# Substitutions in a helical minibinder against an ESAT-6-like protein

The starting design was a three-helix minibinder of 63 residues, modelled against a largely helical ESAT-6-like protein from Bacillales.

Target: MAQHIDAKPEELRGSADRYMKASENTESVIGDLDTEKGFLLDSWKGAAQEAFVSQYEELRPSFVQMKELAAQISEQLRQSANAIEENDANIASRIRG

Starting design: MSEEALRRMLRLMIREGRENPELIDPFIRIVEAALPAVPDDETDIRRLLRSALEELRELRDEQ

Predicted starting complex, target first:
């Protein structure tokens, strides 16, 4: 179904806030996983630990990309809101002037 | 102790998988990678990994 979206700057900023929170949450998860990996490396030896940690390290860049994408979407939404406000201010200034 | 550190990591993965369903499949892959490498005499470690894998798969099915 096609949607007609008439997005206002405030609505775009609300969405931007939600994406930034998602990015911050993902960063927190990565940090917690890294911390627990450190404990595993100190306390668990053997091939199973090596396989566990190796697979985590292989997947970690994907978690980072998820965080970065959410932050990029948030910034793009803020820039769109700013552009709409600048255009509205320009139009209002020309009418008043 | 190694069992406690592993238990903490597995509990974190299950909690975060519940809150972030997109992480469930990667977490399953991590646990699955470790299981075949568990030595025969490490029954407690194997039990922890198998239990976590079962919980993660159940979470996935609930999605």
């Amino acid at each position: 179904m096609a949607q007609h979206i008439d997005a206002k700057p405030e609505e775009l900023r609300g969405s931007a806030d939600r994406y930034m929170k998602a990015s911050e949450n993902t960063e927190s998860v990565i940090g917690d996983l890294d911390t627990e990996k450190g404990f595993l490396l100190d306390s668990w030896k053997g091939a199973a630990q090596e396989a566990f940690v190796s697979q985590y390290e292989e997947l970690r860049p994907s978690f980072v990309q998820m965080k970065e994408l959410a932050a990029q979407i948030s910034e793009q939404l803020r820039q769109s809101a700013n552009a709409i406000e600048e255009n509205d201010a320009n139009i209002a200034s020309r009418i008043r002037g | 102790m190694s069992e406690e550190a592993l238990r903490r990591m597995l509990r974190l993965m299950i909690r975060e998988g519940r809150e972030n369903p997109e992480l469930i499949d990667p977490f399953i892959r991590i646990v699955e990678a470790a299981l075949p490498a568990v030595p025969d005499d490490e029954t407690d470690i194997r039990r922890l990994l198998r239990s976590a894998l079962e919980e993660l798969r159940e979470l996935r099915d609930e999605q």

Binder helix 1 ran along target residues V29 to W44, with M9 among the target's L33, E36, L40 and F52, and R8 in a salt bridge with E36. Helix 2 covered the stretch from target A47 to M66, its I30 lying against F52, Q55, Y56 and L59. From helix 3, I45 and L49 reached target W44 and F52, respectively.

All structures and outcomes here came from structure prediction, and none was measured experimentally. Each step applied substitutions to the running best, initially the starting design, and was compared with it.

## 1. A33N/L49I

The calculation strongly disfavored A33N/L49I. In helix 2, N33 kept alanine's contact with target Q55 and added a hydrogen bond, while I49, like leucine, met target F52. Binder A37, however, lost target A47 and A48. The end of helix 2 may have shifted, at a cost the new bond did not repay.

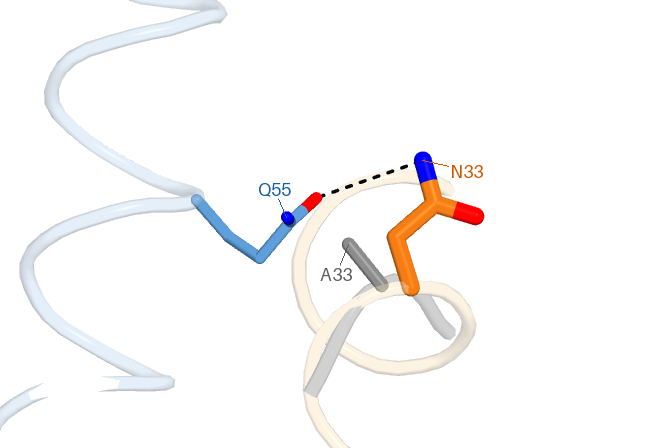
A33N beside target Q55, with the old binder laid onto the new pose; in the close-ups, old side chains are gray, new ones orange and target residues blue. These views use one predicted model apiece and draw its polar contacts as dashes; a bond that most other predictions lack is treated as absent in the text.

## 2. F27W/A33L

F27W/A33L came out far behind in the prediction, and the binder could not be placed reliably. Its F27 had lain against target L33 and F63, and its A33 against Q55. Both replacements were larger, so crowding along helix 2 was a plausible cause.

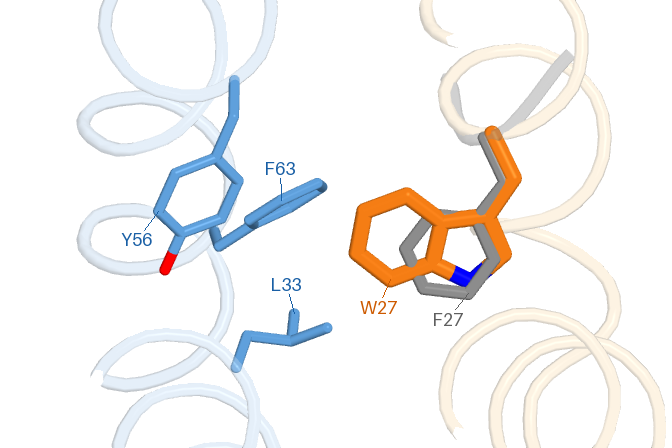
F27W with target L33, Y56 and F63, the variant laid onto the earlier design's pose.

## 3. A5M/E16Y

A5M/E16Y ranked higher and became the running best. In helix 1, binder E16 had placed a negative charge near target D32. Tyrosine kept the contact with target V29 and hydrogen-bonded to D32, replacing a likely repulsion with an attraction. The longer M5 reached target F39 and S43 instead of L40. Either substitution could have contributed.

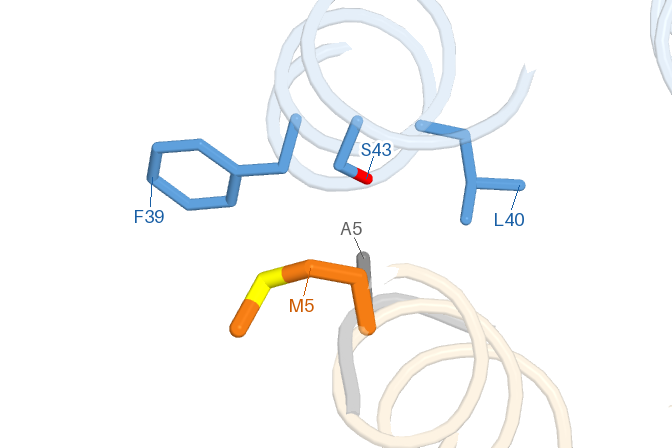
A5M with target F39, L40 and S43.

## 4. Y16V/A37E

Y16V/A37E came out about level and was not kept. Valine still touched target V29 but lost the contact and hydrogen bond with D32, and binder R29 left target L59. Late in helix 2, E37 met target A47 and A48 as alanine had. A loss at one position might have masked a gain at the other.

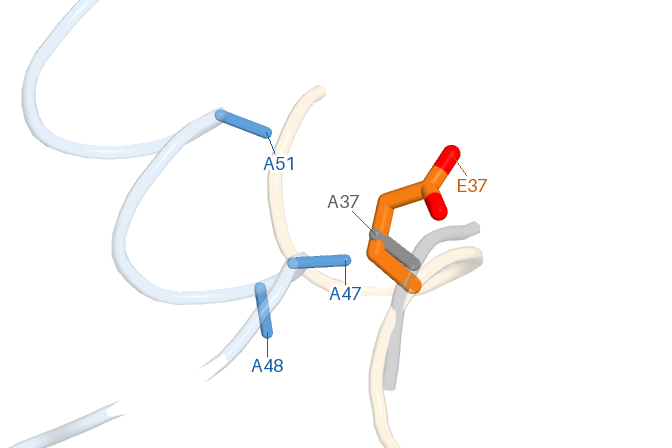
A37E with target A47, A48 and A51.

## 5. L10V/I30V

The prediction put L10V/I30V far behind, with no dependable placement of the binder. Its L10 had touched target F52, and I30 had spanned F52, Q55, Y56 and L59. Each valine removed a carbon, possibly leaving this central, largely hydrophobic patch underfilled.

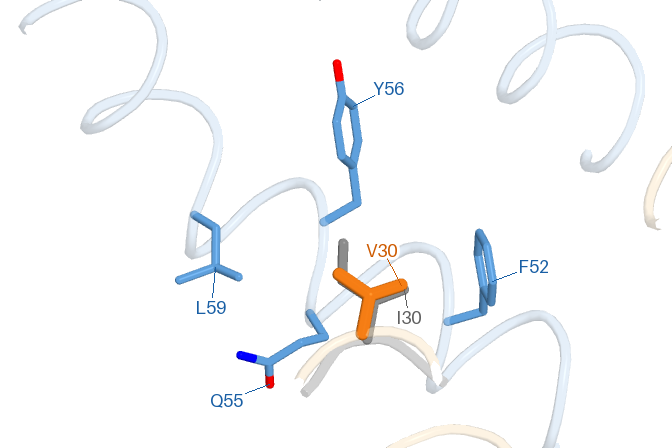
I30V with target F52, Q55, Y56 and L59.

## 6. L6A/V38T

L6A/V38T ranked much lower. Alanine, early in helix 1, retained target W44 but not L40, while T38, in a binder loop, rested on the target A48 that valine had only grazed. Binder M5, A37 and L49 lost target S43, A48 and F52, respectively. A methyl group may have been too little beside W44, although the polar threonine could also have been responsible.

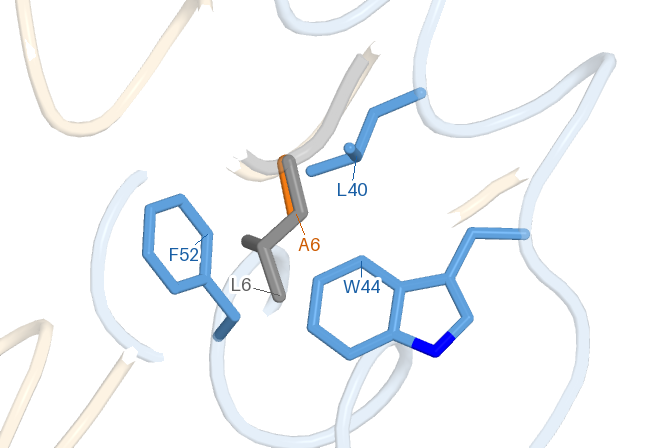
L6A with target L40, W44 and F52.

## 7. Y16L/I45M

The calculation disfavored Y16L/I45M by a wide margin. Leucine lay against target V29 and L33 but had no hydroxyl to offer D32, and M45 kept isoleucine's contact with target W44. Binder R29 lost target L59. The D32 and L59 contacts had also gone in step 4 without a net penalty, so those losses alone did not explain the result.

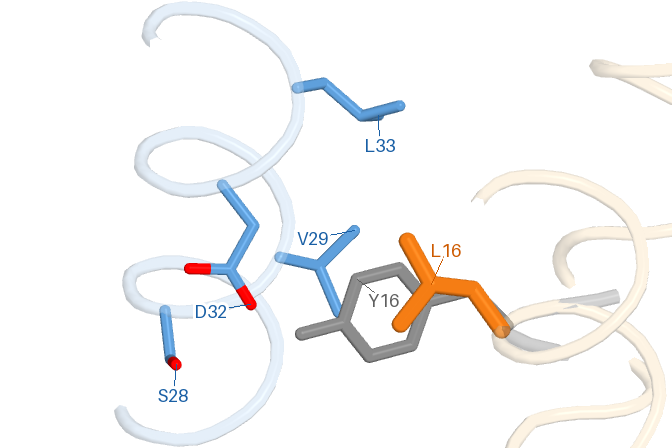
Y16L with target S28, V29, D32 and L33.

## 8. M5Q/L12F

M5Q/L12F fell far behind, and its position on the target was uncertain. Binder M5 had touched target F39 and S43, and L12 had touched D32. A polar amide beside F39 or a rigid ring beside D32 might have suited helix 1 poorly.

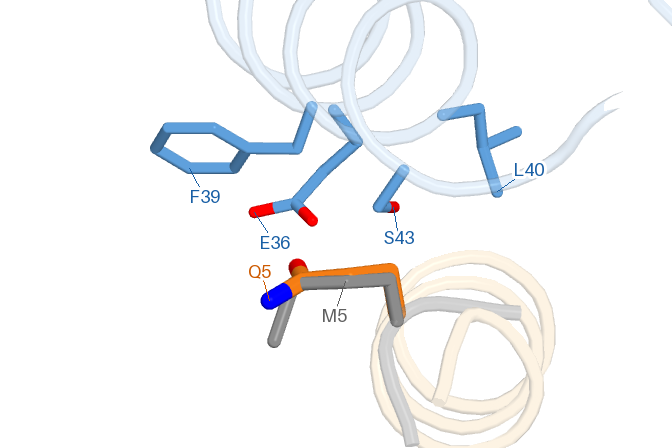
M5Q with target E36, F39, L40 and S43.

## 9. M5A/A37E

M5A/A37E was favored by the calculation and became the running best, which now differed from the start by E16Y/A37E. The restored A5 returned to target L40, and binder R8 lay against target E36 instead of F39. E37 kept target A47 and A48, so its contacts revealed no clear advantage. Methionine was evidently dispensable, which suggested that Y16 had mattered in step 3.

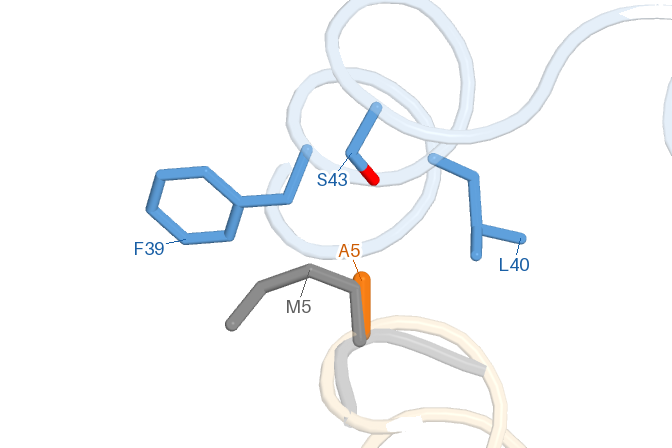
M5A with target F39, L40 and S43.

## 10. L6F/I45V

L6F/I45V ranked lower. The F6 ring kept target L40 and W44 and extended to A48, Q49 and F52, but binder L10 and L49 both lost F52. The shorter V45 no longer held target W44 or any other steady partner. The ring may have displaced its neighbors more than it added useful packing.

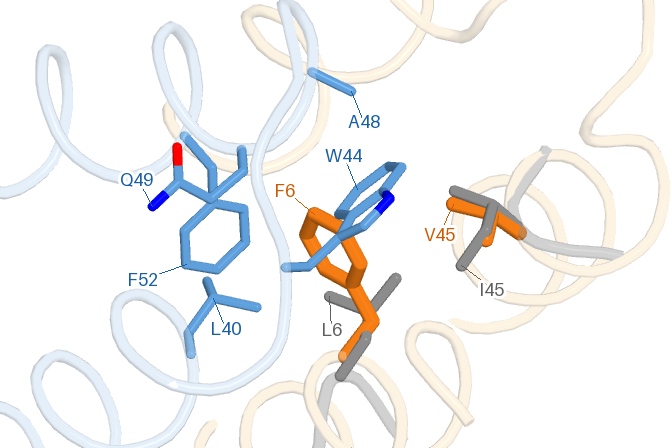
L6F/I45V with target L40, W44, A48, Q49 and F52.

## 11. Y16V/I45F

Y16V/I45F was heavily disfavored. Valine again kept target V29 and gave up D32, while F45 stayed on target W44. Binder R29 lost target L59, though helix 1 gained contacts with target K37, F39 and S43. Because Y16V had been tolerated alongside A37E in step 4, the bulkier F45 was a reasonable but unproven suspect.

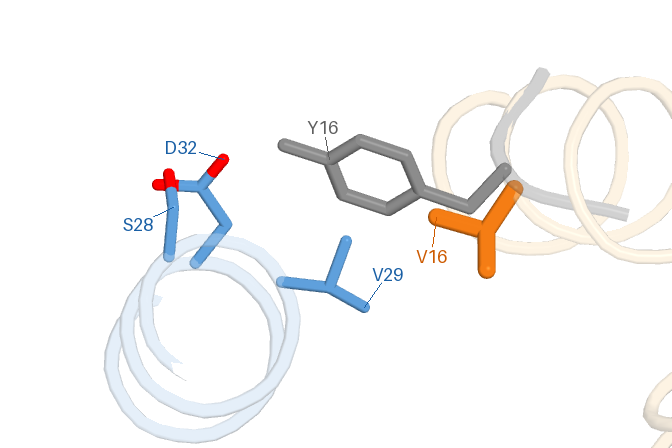
Y16V with target S28, V29 and D32.

## 12. L23V/A33M

L23V/A33M came out far behind. Both helix 2 positions retained their target partners, F63 and M66 for V23 and Q55 for M33. However, binder Y16 moved its hydrogen bond from target D32 to T26, and the bond between binder loop residue N20 and target N25 disappeared. This suggested that the binder had settled differently at that end of the site.

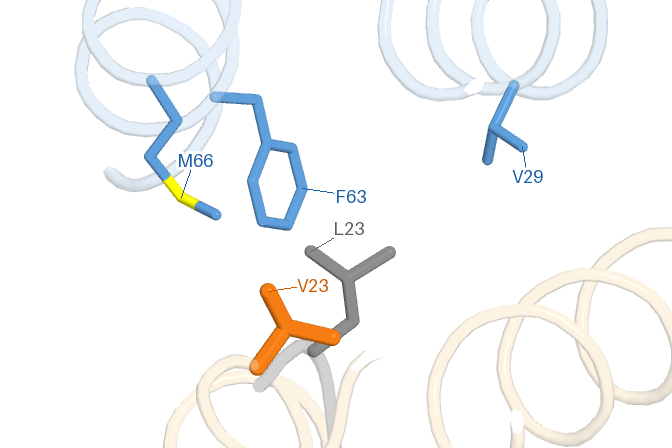
L23V with target V29, F63 and M66.

## 13. L6F/E37S

The calculation ranked L6F/E37S much lower. F6 again spread from target L40 and W44 to A48, Q49 and F52, and S37 still met target A47 and A48. Binder R8 traded packing against target E36 for F39, and N20 lost its bond to target N25. The ring may have been too large, but its effect could not be separated from losing the glutamate.

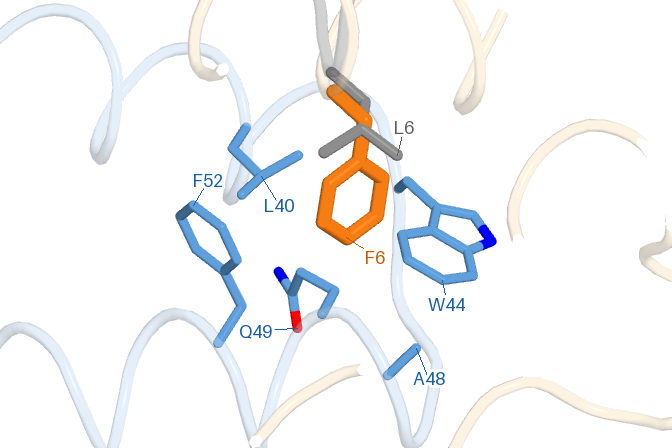
L6F with target L40, W44, A48, Q49 and F52.

## 14. L12K/M13S

L12K/M13S was strongly disfavored. In helix 1, lysine formed a salt bridge with target E36 but abandoned leucine's contacts with D32 and L33. Serine lost methionine's contact with target F52 and only brushed L33. An exposed charge pair was probably poor compensation for two hydrophobic side chains.

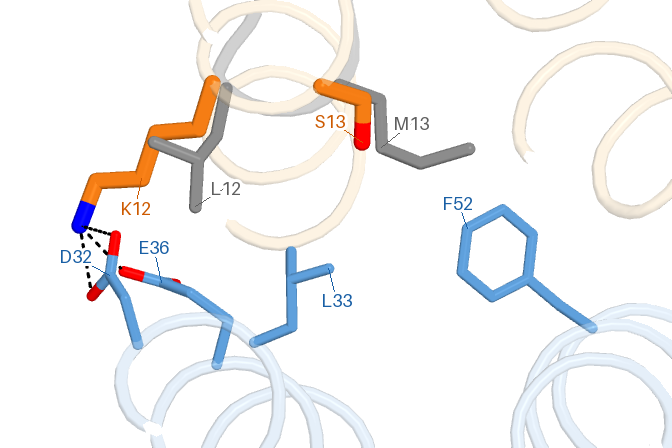
L12K/M13S with target D32, L33, E36 and F52.

## 15. P26I/I30F

P26I/I30F ranked far lower and gave no trustworthy arrangement of the complex. Binder P26 had rested on target F63, and I30 had fitted among F52, Q55, Y56 and L59. Phenylalanine may have overfilled that space, while replacing proline could have altered the start of helix 2.

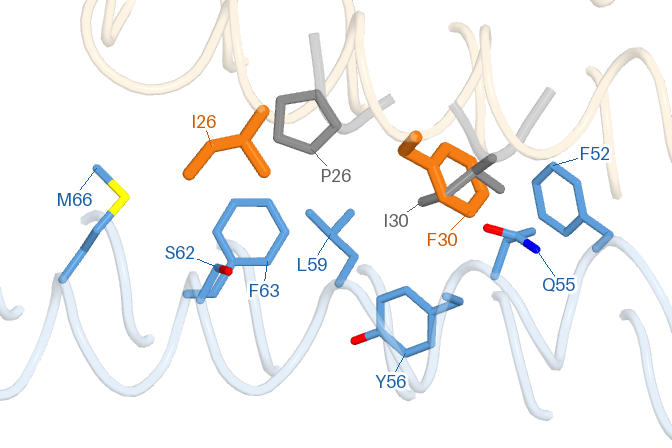
P26I/I30F with target F52, Q55, Y56, L59, S62, F63 and M66.

## 16. L10Y/I30N

The prediction placed L10Y/I30N far behind, again without a reliable binding position. Both substitutions put polar groups where aliphatic binder residues had met target F52, and burying such groups is generally costly. With steps 5 and 15, this suggested that position 30 needed isoleucine's shape and hydrophobicity, although it was never changed alone.

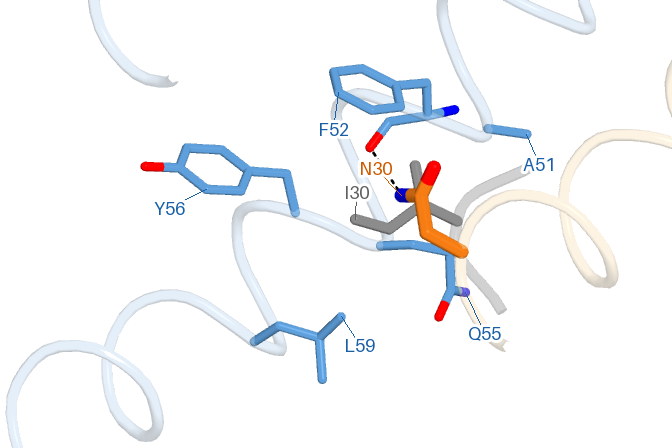
I30N with target A51, F52, Q55, Y56 and L59.

## 17. E37D/L49F

E37D/L49F was disfavored by a large margin. The shorter D37 kept target A47 and A48, and F49 kept target F52. Elsewhere, binder L6, N20 and E22 lost target L40, N25 and M66, respectively. Such scattered losses suggested a shift of the whole binder, perhaps to accommodate the ring on helix 3.

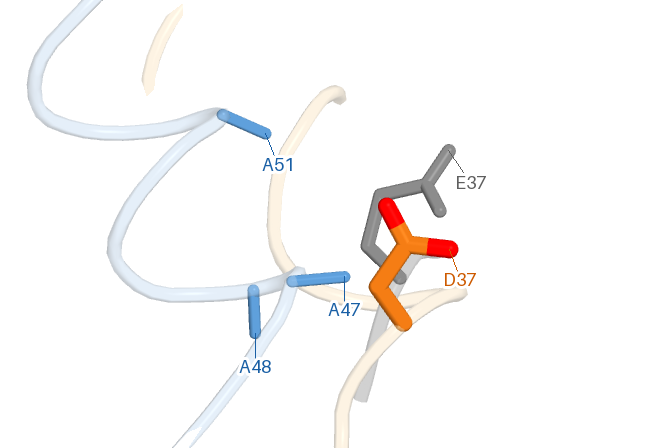
E37D with target A47, A48 and A51.

## 18. M1S/L6V

M1S/L6V came out ahead and became the running best. The binder's N-terminal serine, like methionine, only skimmed target S43. V6 kept target W44 and released L40, while binder R8 gained target F39 and M9 gained K37. Binder L10 and L49 lost target F52, as in step 10, so the contacts did not readily explain the improvement. Valine may have let helix 1 sit closer while supplying more bulk than alanine, but M1S could also have contributed.

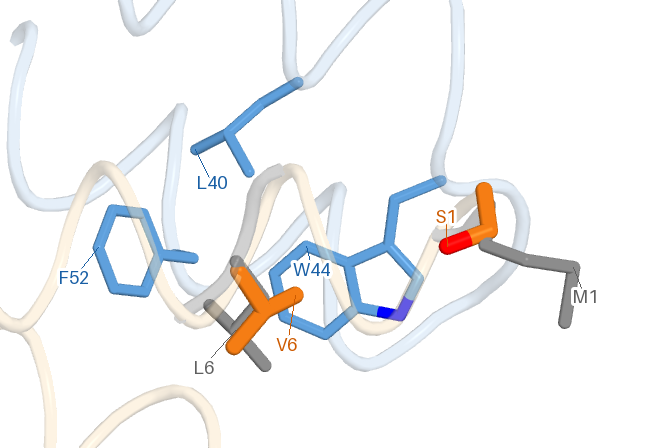
M1S/L6V with target L40, W44 and F52.

## The final design and the target's preferences

The best design overall carried M1S/L6V/E16Y/A37E. It ranked far above the start, and its interface was predicted with confidence.

Final design: SSEEAVRRMLRLMIRYGRENPELIDPFIRIVEAALPEVPDDETDIRRLLRSALEELRELRDEQ

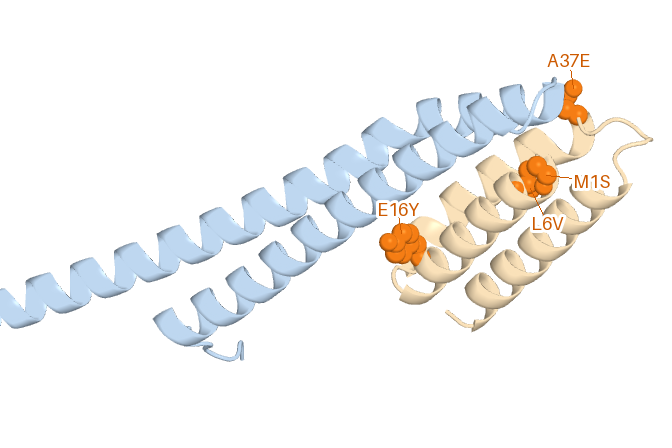
The final complex, with the target pale blue, the binder pale orange and side chains that differ from the start as orange spheres.

The predictions favored a hydrophobic center, with binder M9, M13, I30 and A34 around target F52, binder L12 and F27 on target L33, and binder L23, P26 and F27 on target F63. Beside target W44, they favored medium-sized aliphatic residues, valine at position 6 and isoleucine at 45. Alanine sufficed at position 5 and was preferred at 33, facing target Q55. At the polar margins, the favored design paired binder R8 with target E36, Y16 with D32 and N20 with N25, and placed E37 beside target A47 and A48.

Substitutions were always paired, so preferences at single positions remained inferences. With that caution, the predictions favored avoiding a negative charge opposite target D32, polar replacements at binder positions 10, 12, 13 and 30, any resizing of I30, enlargement of A33, and aromatic rings at positions 6, 45 and 49. An added hydrogen bond or salt bridge did not by itself improve predicted binding when the surrounding packing was disturbed.